# Side-chain changes in a minibinder against a tail protein

Target, the tail protein: MANKINNKDLSYFGASILASSYASLLTPSPLKAFVENADRSQPGTQVLVTNPQIDERDVTITFLIKGEDQADFLSKYNSFIAELYKGSILLYIDDLSTTYHLLYSNVTQYDNYVLTACKLAVKFREPNPANRT

Starting binder: SNYYEKEVKKAALKALKEAIKILGLNPSPKEIAKLFKIAIDNFKKMPKRAPTEVDIDEVVFALLDYIKSQN

Predicted complex (target, then binder):
Amino acid sequence: MANKINNKDLSYFGASILASSYASLLTPSPLKAFVENADRSQPGTQVLVTNPQIDERDVTITFLIKGEDQADFLSKYNSFIAELYKGSILLYIDDLSTTYHLLYSNVTQYDNYVLTACKLAVKFREPNPANRT
Amino acid sequence: SNYYEKEVKKAALKALKEAIKILGLNPSPKEIAKLFKIAIDNFKKMPKRAPTEVDIDEVVFALLDYIKSQN
């Protein structure tokens, strides 16, 4: 089975995911901040720990996009950007058997190779890491 | 192993040909040998297995980055 974005195979966009992106996907989400008191009239910080909850996180995925020629690349690239601009992203990762529910935020890095290939580092927001399917 | 080495060599040639095609290059034999070595080195940094299509794509882009750095 292939990796998918919004139920379309990444190959539809000429795209694949750079393997280093798995580190981002597997990084544990932070906990929501604890209630703390660091009053200057007492040593240290008092912390209340009850019912810890997982916080949202950002995740950056690097996509590799290539076409057969410049026209094919531009078509695939523009289609991929249009998909990201839908805002709501279902990213299925076959190796993890997991669909991430993401929101598109921005591109953090872009490298282009004579308009026939690119690397695209996309920052997503995962508002609820507990809501993976 | 003999199987792994053969599969890496096949993948390196495939990645090399794809990078050349993407950039529209006509490299000399010396340049081809250098790019092949770089491709081999990149596959050997990966887990020891027959390269997948994703592995090959990663090496293609490593070759593109190298060539771009040479102007």

All structures and binding effects described here were computed, and none was measured.

## The periphery of helices 1 and 2

The first mutant made two changes to the starting binder, K17I and N42L, where neither original residue had a steady contact with the target. It was expected to bind about as tightly as the starting design, which remained the template, the best design so far. Neither new side chain engaged the target, which probably explained the indifference.

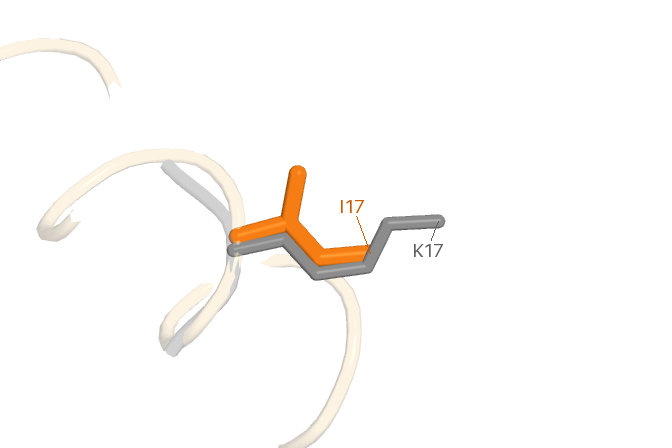
Binder change K17I, with the old side chain gray and the new one orange; target residues, blue in close-ups, were too distant to be drawn. These views use one predicted model apiece and draw its polar contacts as dashes; the text counts only contacts that most of the models share.

## Where helices 1 and 3 meet the target

D57W and D65Y replaced two helix 3 aspartates. D57 had a hydrogen bond to target S16 and a salt bridge to target K66, and D65 had the same pair of bonds with target Y113 and K119. Predicted binding was far weaker than in the template. The mutant could not be placed reliably, probably because bulky neutral rings could not replace carboxylates facing lysines.

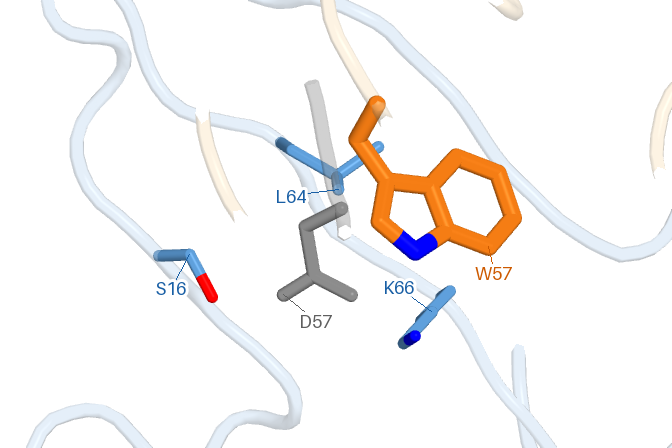
Binder change D57W with target S16, L64 and K66.

I22L altered a helix 1 residue that lay against target A117 and made a backbone hydrogen bond to target T116. This change reinforced the modelled interaction, and the mutant became the template. L22 kept the hydrogen bond and rested against target K66 and T116. Moving the side-chain branch one carbon outward apparently improved the fit.

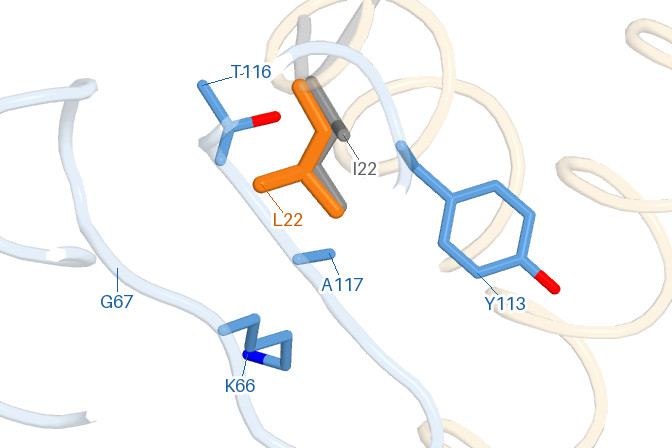
Binder change I22L with target K66, G67, Y113, T116 and A117.

N42F was paired with F61L. N42 had no lasting contact, whereas F61 sat among target L64, K66, Y113, A117, C118 and K119. Together the changes decreased predicted affinity. F42 stayed off the target, and L61 touched target L18, Y113 and K119. Binder L22 and D57 gained some packing, but D65 lost its salt bridge. Leucine probably filled the site less well than the phenyl ring.

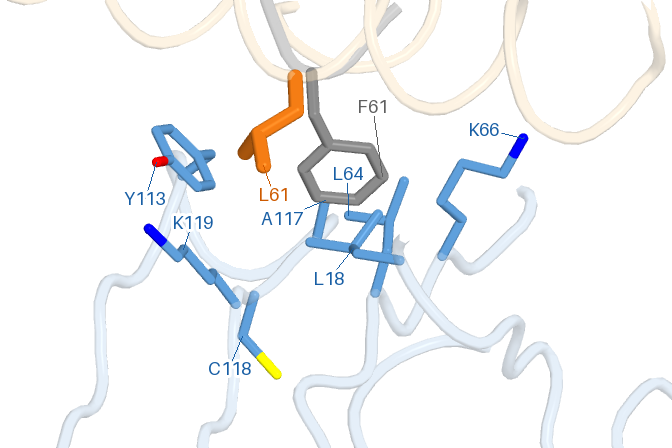
Binder change F61L with target L18, L64, K66, Y113, A117, C118 and K119.

V54I and F61R changed a valine that grazed target I17, along with the same phenylalanine. In the predictions, this mutant fell far short of the template. No trustworthy arrangement of the complex emerged. Burying a charge among nonpolar groups, near target lysines, was a plausible cause, although the two changes were not separated.

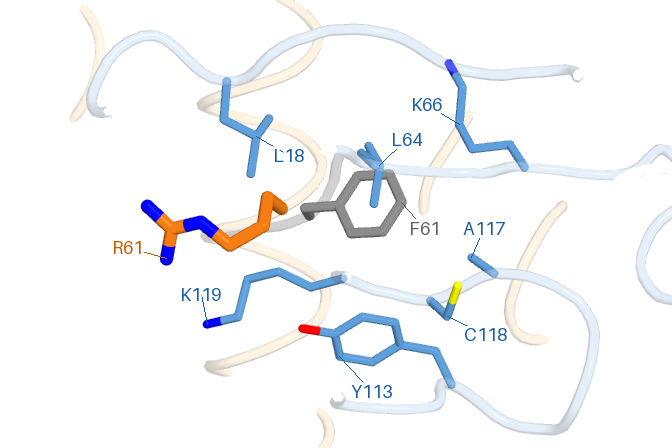
Binder change F61R with target L18, L64, K66, Y113, A117, C118 and K119.

K21N and L22T replaced the lysine bridging to target E68 and the leucine against target K66 and T116. For computed binding, the pair was severely detrimental. The binder's position was uncertain, so it could only be inferred that the shorter, neutral side chains gave up both charge pairing and nonpolar surface.

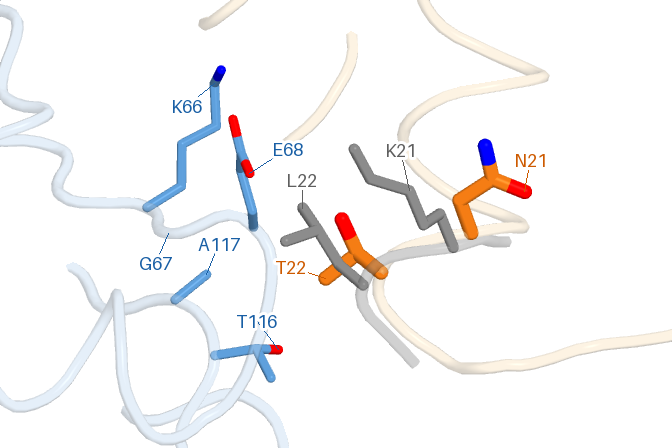
Binder changes L22T and K21N with target K66, G67, E68, T116 and A117.

K21R changed the same partner of target E68, while L64M changed a binder leucine lying on target Y113. This mutant was expected to bind more tightly than the template and replaced it. R21 lay along target E68 and hydrogen-bonded to the backbone of target G67 and E68, despite the nearby positive charge of target K66. M64 still touched Y113, while binder L23 and F61 lost contact with target V114 and K66, respectively. Arginine's extra hydrogen-bond donors may have helped, but so may the flexible methionine.

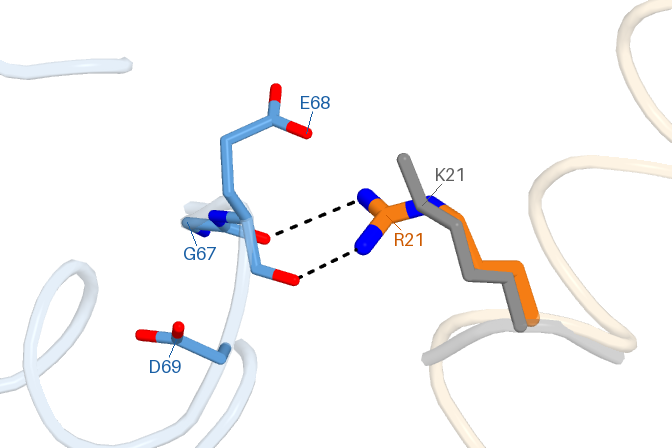
Binder change K21R with target G67, E68 and D69.

## Around target K66, E68 and L18

E18K reversed a charge paired with target K66. Its companion, E58D, shortened a residue that touched target L18 and A19 and hydrogen-bonded to the A19 backbone. The modelled association was far weaker than in the template. D58 kept the hydrogen bond and the L18 contact, but K18 only brushed K66, and binder R21 lost part of its hold on the target loop. Repulsion between the lysines was a likely contributor.

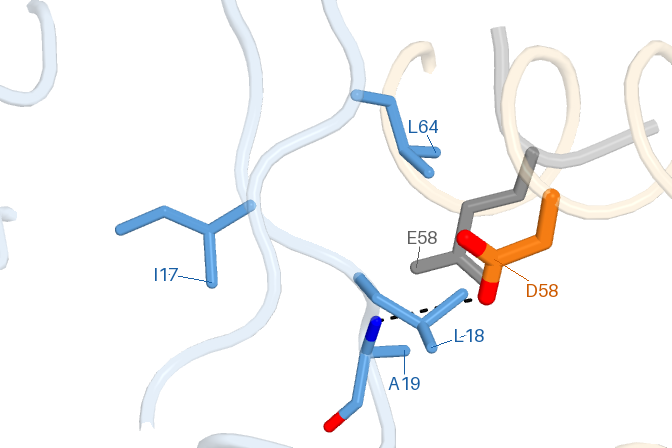
Binder change E58D with target I17, L18, A19 and L64.

E58I and F61L replaced the glutamate bonded to target A19 and the ring lying among target L64, Y113 and their neighbours. These changes badly undermined the predicted interaction. No dependable binding geometry was found. Isoleucine's side chain cannot accept a hydrogen bond, which may have compounded the loss of the ring.

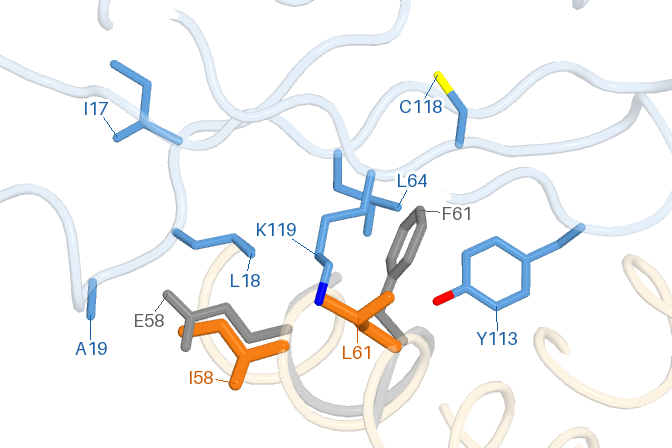
Binder changes F61L and E58I with target I17, L18, A19, L64, Y113, C118 and K119.

R21E, made alone, replaced the arginine that held target G67 and E68. It sharply decreased computed affinity. E21 found no steady partner, although binder E18 gained packing against target K66. Glutamate cannot donate hydrogen bonds to backbone carbonyls, and the acidic target residues E68 and D69 probably repelled it.

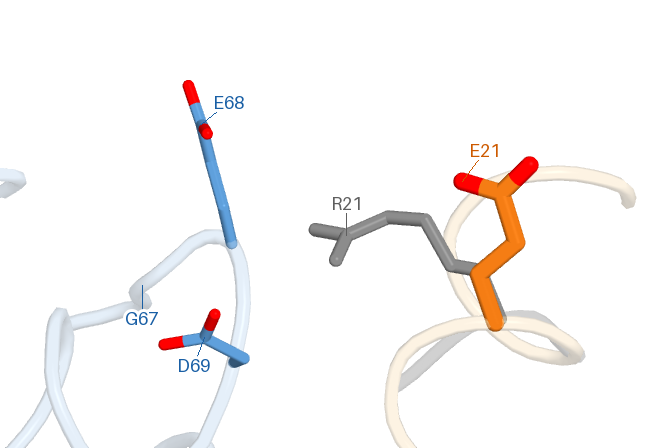
Binder change R21E with target G67, E68 and D69.

E18R and L22M changed two neighbours of target K66, one salt-bridged to it and one pressed against it. The mutant was predicted to underperform the template by a wide margin. Its contacts could not be assigned with confidence. As with E18K, a positive charge facing K66 was suspect, and methionine's share remained unknown.

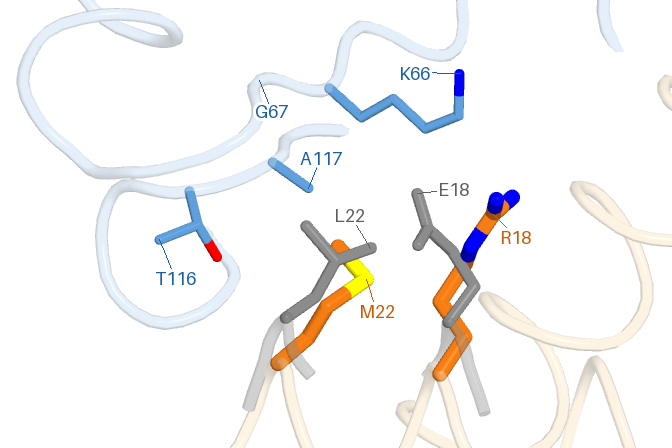
Binder changes L22M and E18R with target K66, G67, T116 and A117.

R21S and L22F replaced the arginine on the target's G67–E68 loop and the leucine beside target T116. As far as modelled binding went, the combination was very harmful. The complex had no well-defined structure. Serine was probably too short to reach the loop, and phenylalanine may have crowded its site.

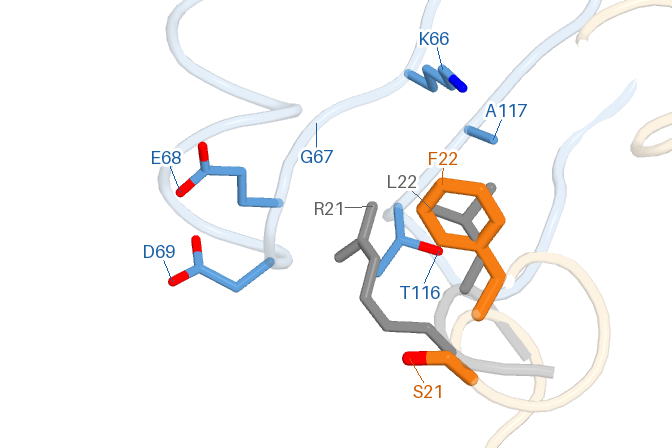
Binder changes L22F and R21S with target K66, G67, E68, D69, T116 and A117.

E18D shortened the acid paired with target K66, and V54D replaced a valine that skimmed target S16 and I17. Tighter binding was expected of this mutant, which became the template. D18 kept the salt bridge, and D54 hydrogen-bonded to target N3. Binder D57 gained packing against target S16 and K66, while D65 lost its packing against target Y113. The new hydrogen bond or a snugger fit around K66 could have explained the gain, but neither change was tried alone.

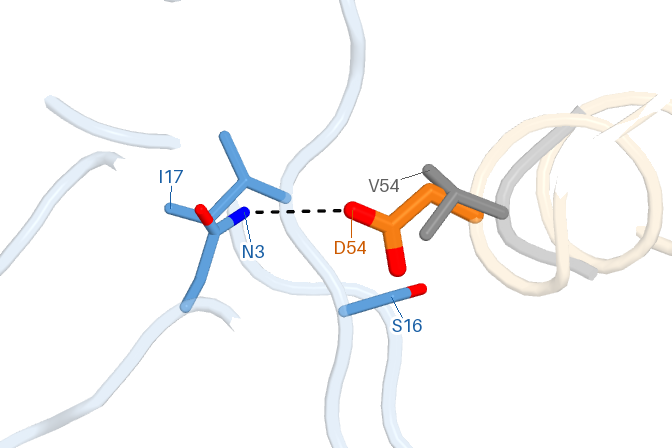
Binder change V54D with target N3, S16 and I17.

## Along target residues 113 to 119

R21S was next combined with L23I, changing the loop-binding arginine and a leucine in faint contact with target Y113 and V114. Computed binding was much weaker than in the template. S21 made no persistent contact, I23 scarcely reached V114, and binder D18 lost its salt bridge. This suggested that R21 also helped to hold helix 1 in place.

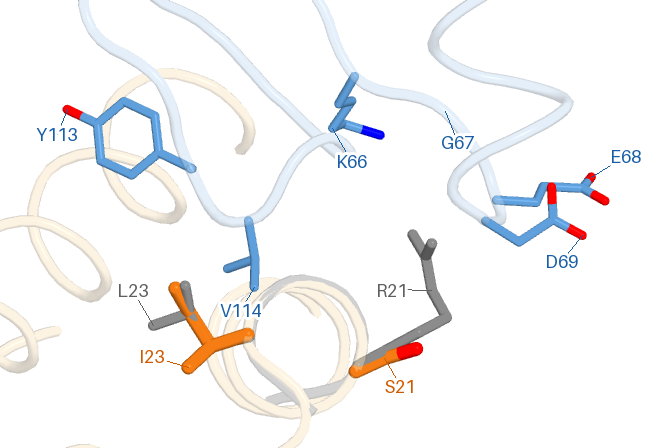
Binder changes R21S and L23I with target K66, G67, E68, D69, Y113 and V114.

L22R and F61V replaced the leucine on target K66 and T116 and the ring spanning target L64, Y113 and A117 through K119. The pair greatly weakened the predicted interaction. R22 hydrogen-bonded to target G67 and T116 but brought its charge close to K66. V61 touched target L18, L64 and K119, losing Y113, A117 and C118, and binder R21 lost its bond to G67. Repulsion and lost packing probably outweighed the added hydrogen bonds.

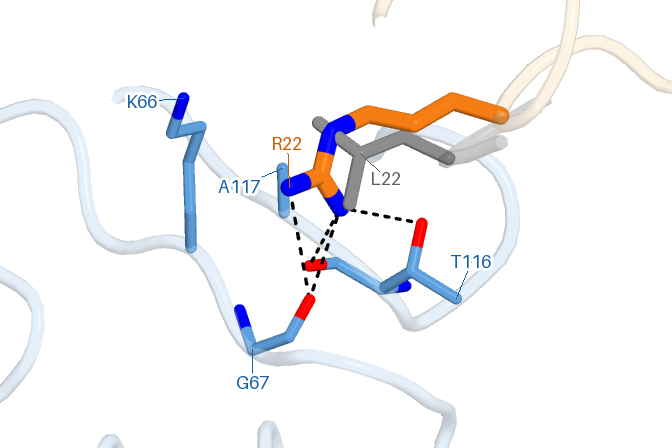
Binder change L22R with target K66, G67, T116 and A117.

F61Y added only a hydroxyl to that same ring. It greatly reduced predicted affinity. Y61 still touched target L64, Y113 and K119 but no longer A117 or C118, and binder D57 lost packing against target K66. The site may have lacked either room or a hydrogen-bond partner for the hydroxyl.

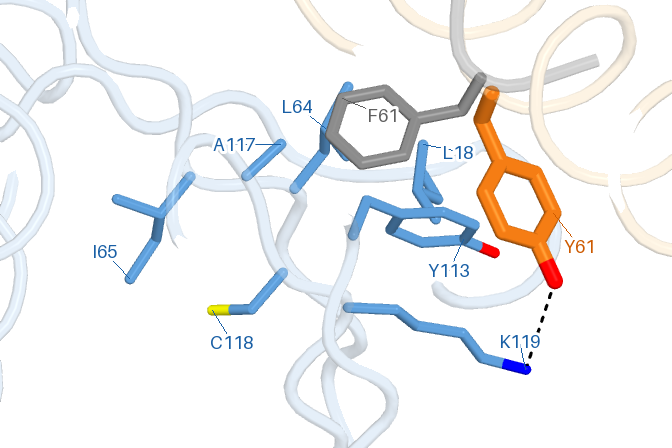
Binder change F61Y with target L18, L64, I65, Y113, A117, C118 and K119.

## The whole interface

The best design carried E18D, K21R, I22L, V54D and L64M, and was predicted to bind far better than the start, with a confidently modelled interface.

Final binder: SNYYEKEVKKAALKALKDAIRLLGLNPSPKEIAKLFKIAIDNFKKMPKRAPTEDDIDEVVFALMDYIKSQN

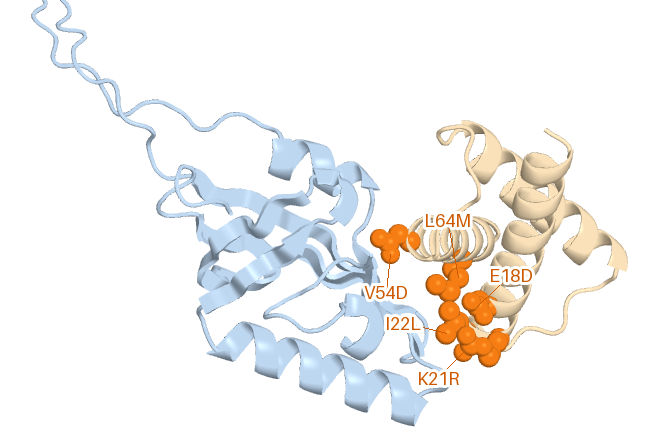
The final complex, with the target pale blue, the binder pale orange and side chains differing from the start as orange spheres.

The predictions favored phenylalanine at binder position 61 and leucine at 22 as the nonpolar core, with arginine at 21 gripping the target's G67–E68 loop. They also favored acids at binder positions 18, 57 and 65, facing target K66 and K119, and at 54 and 58, bonding to target N3 and A19, although that evidence came from paired changes. Binder M64 and K68 covered target Y113, but M64 was never isolated and K68 never varied.

The predictions argued against smaller, charged or hydroxyl-bearing residues at binder position 61, short or acidic ones at 21, positive charges at 18 or 22 beside target K66, and bulky aromatics in place of both D57 and D65.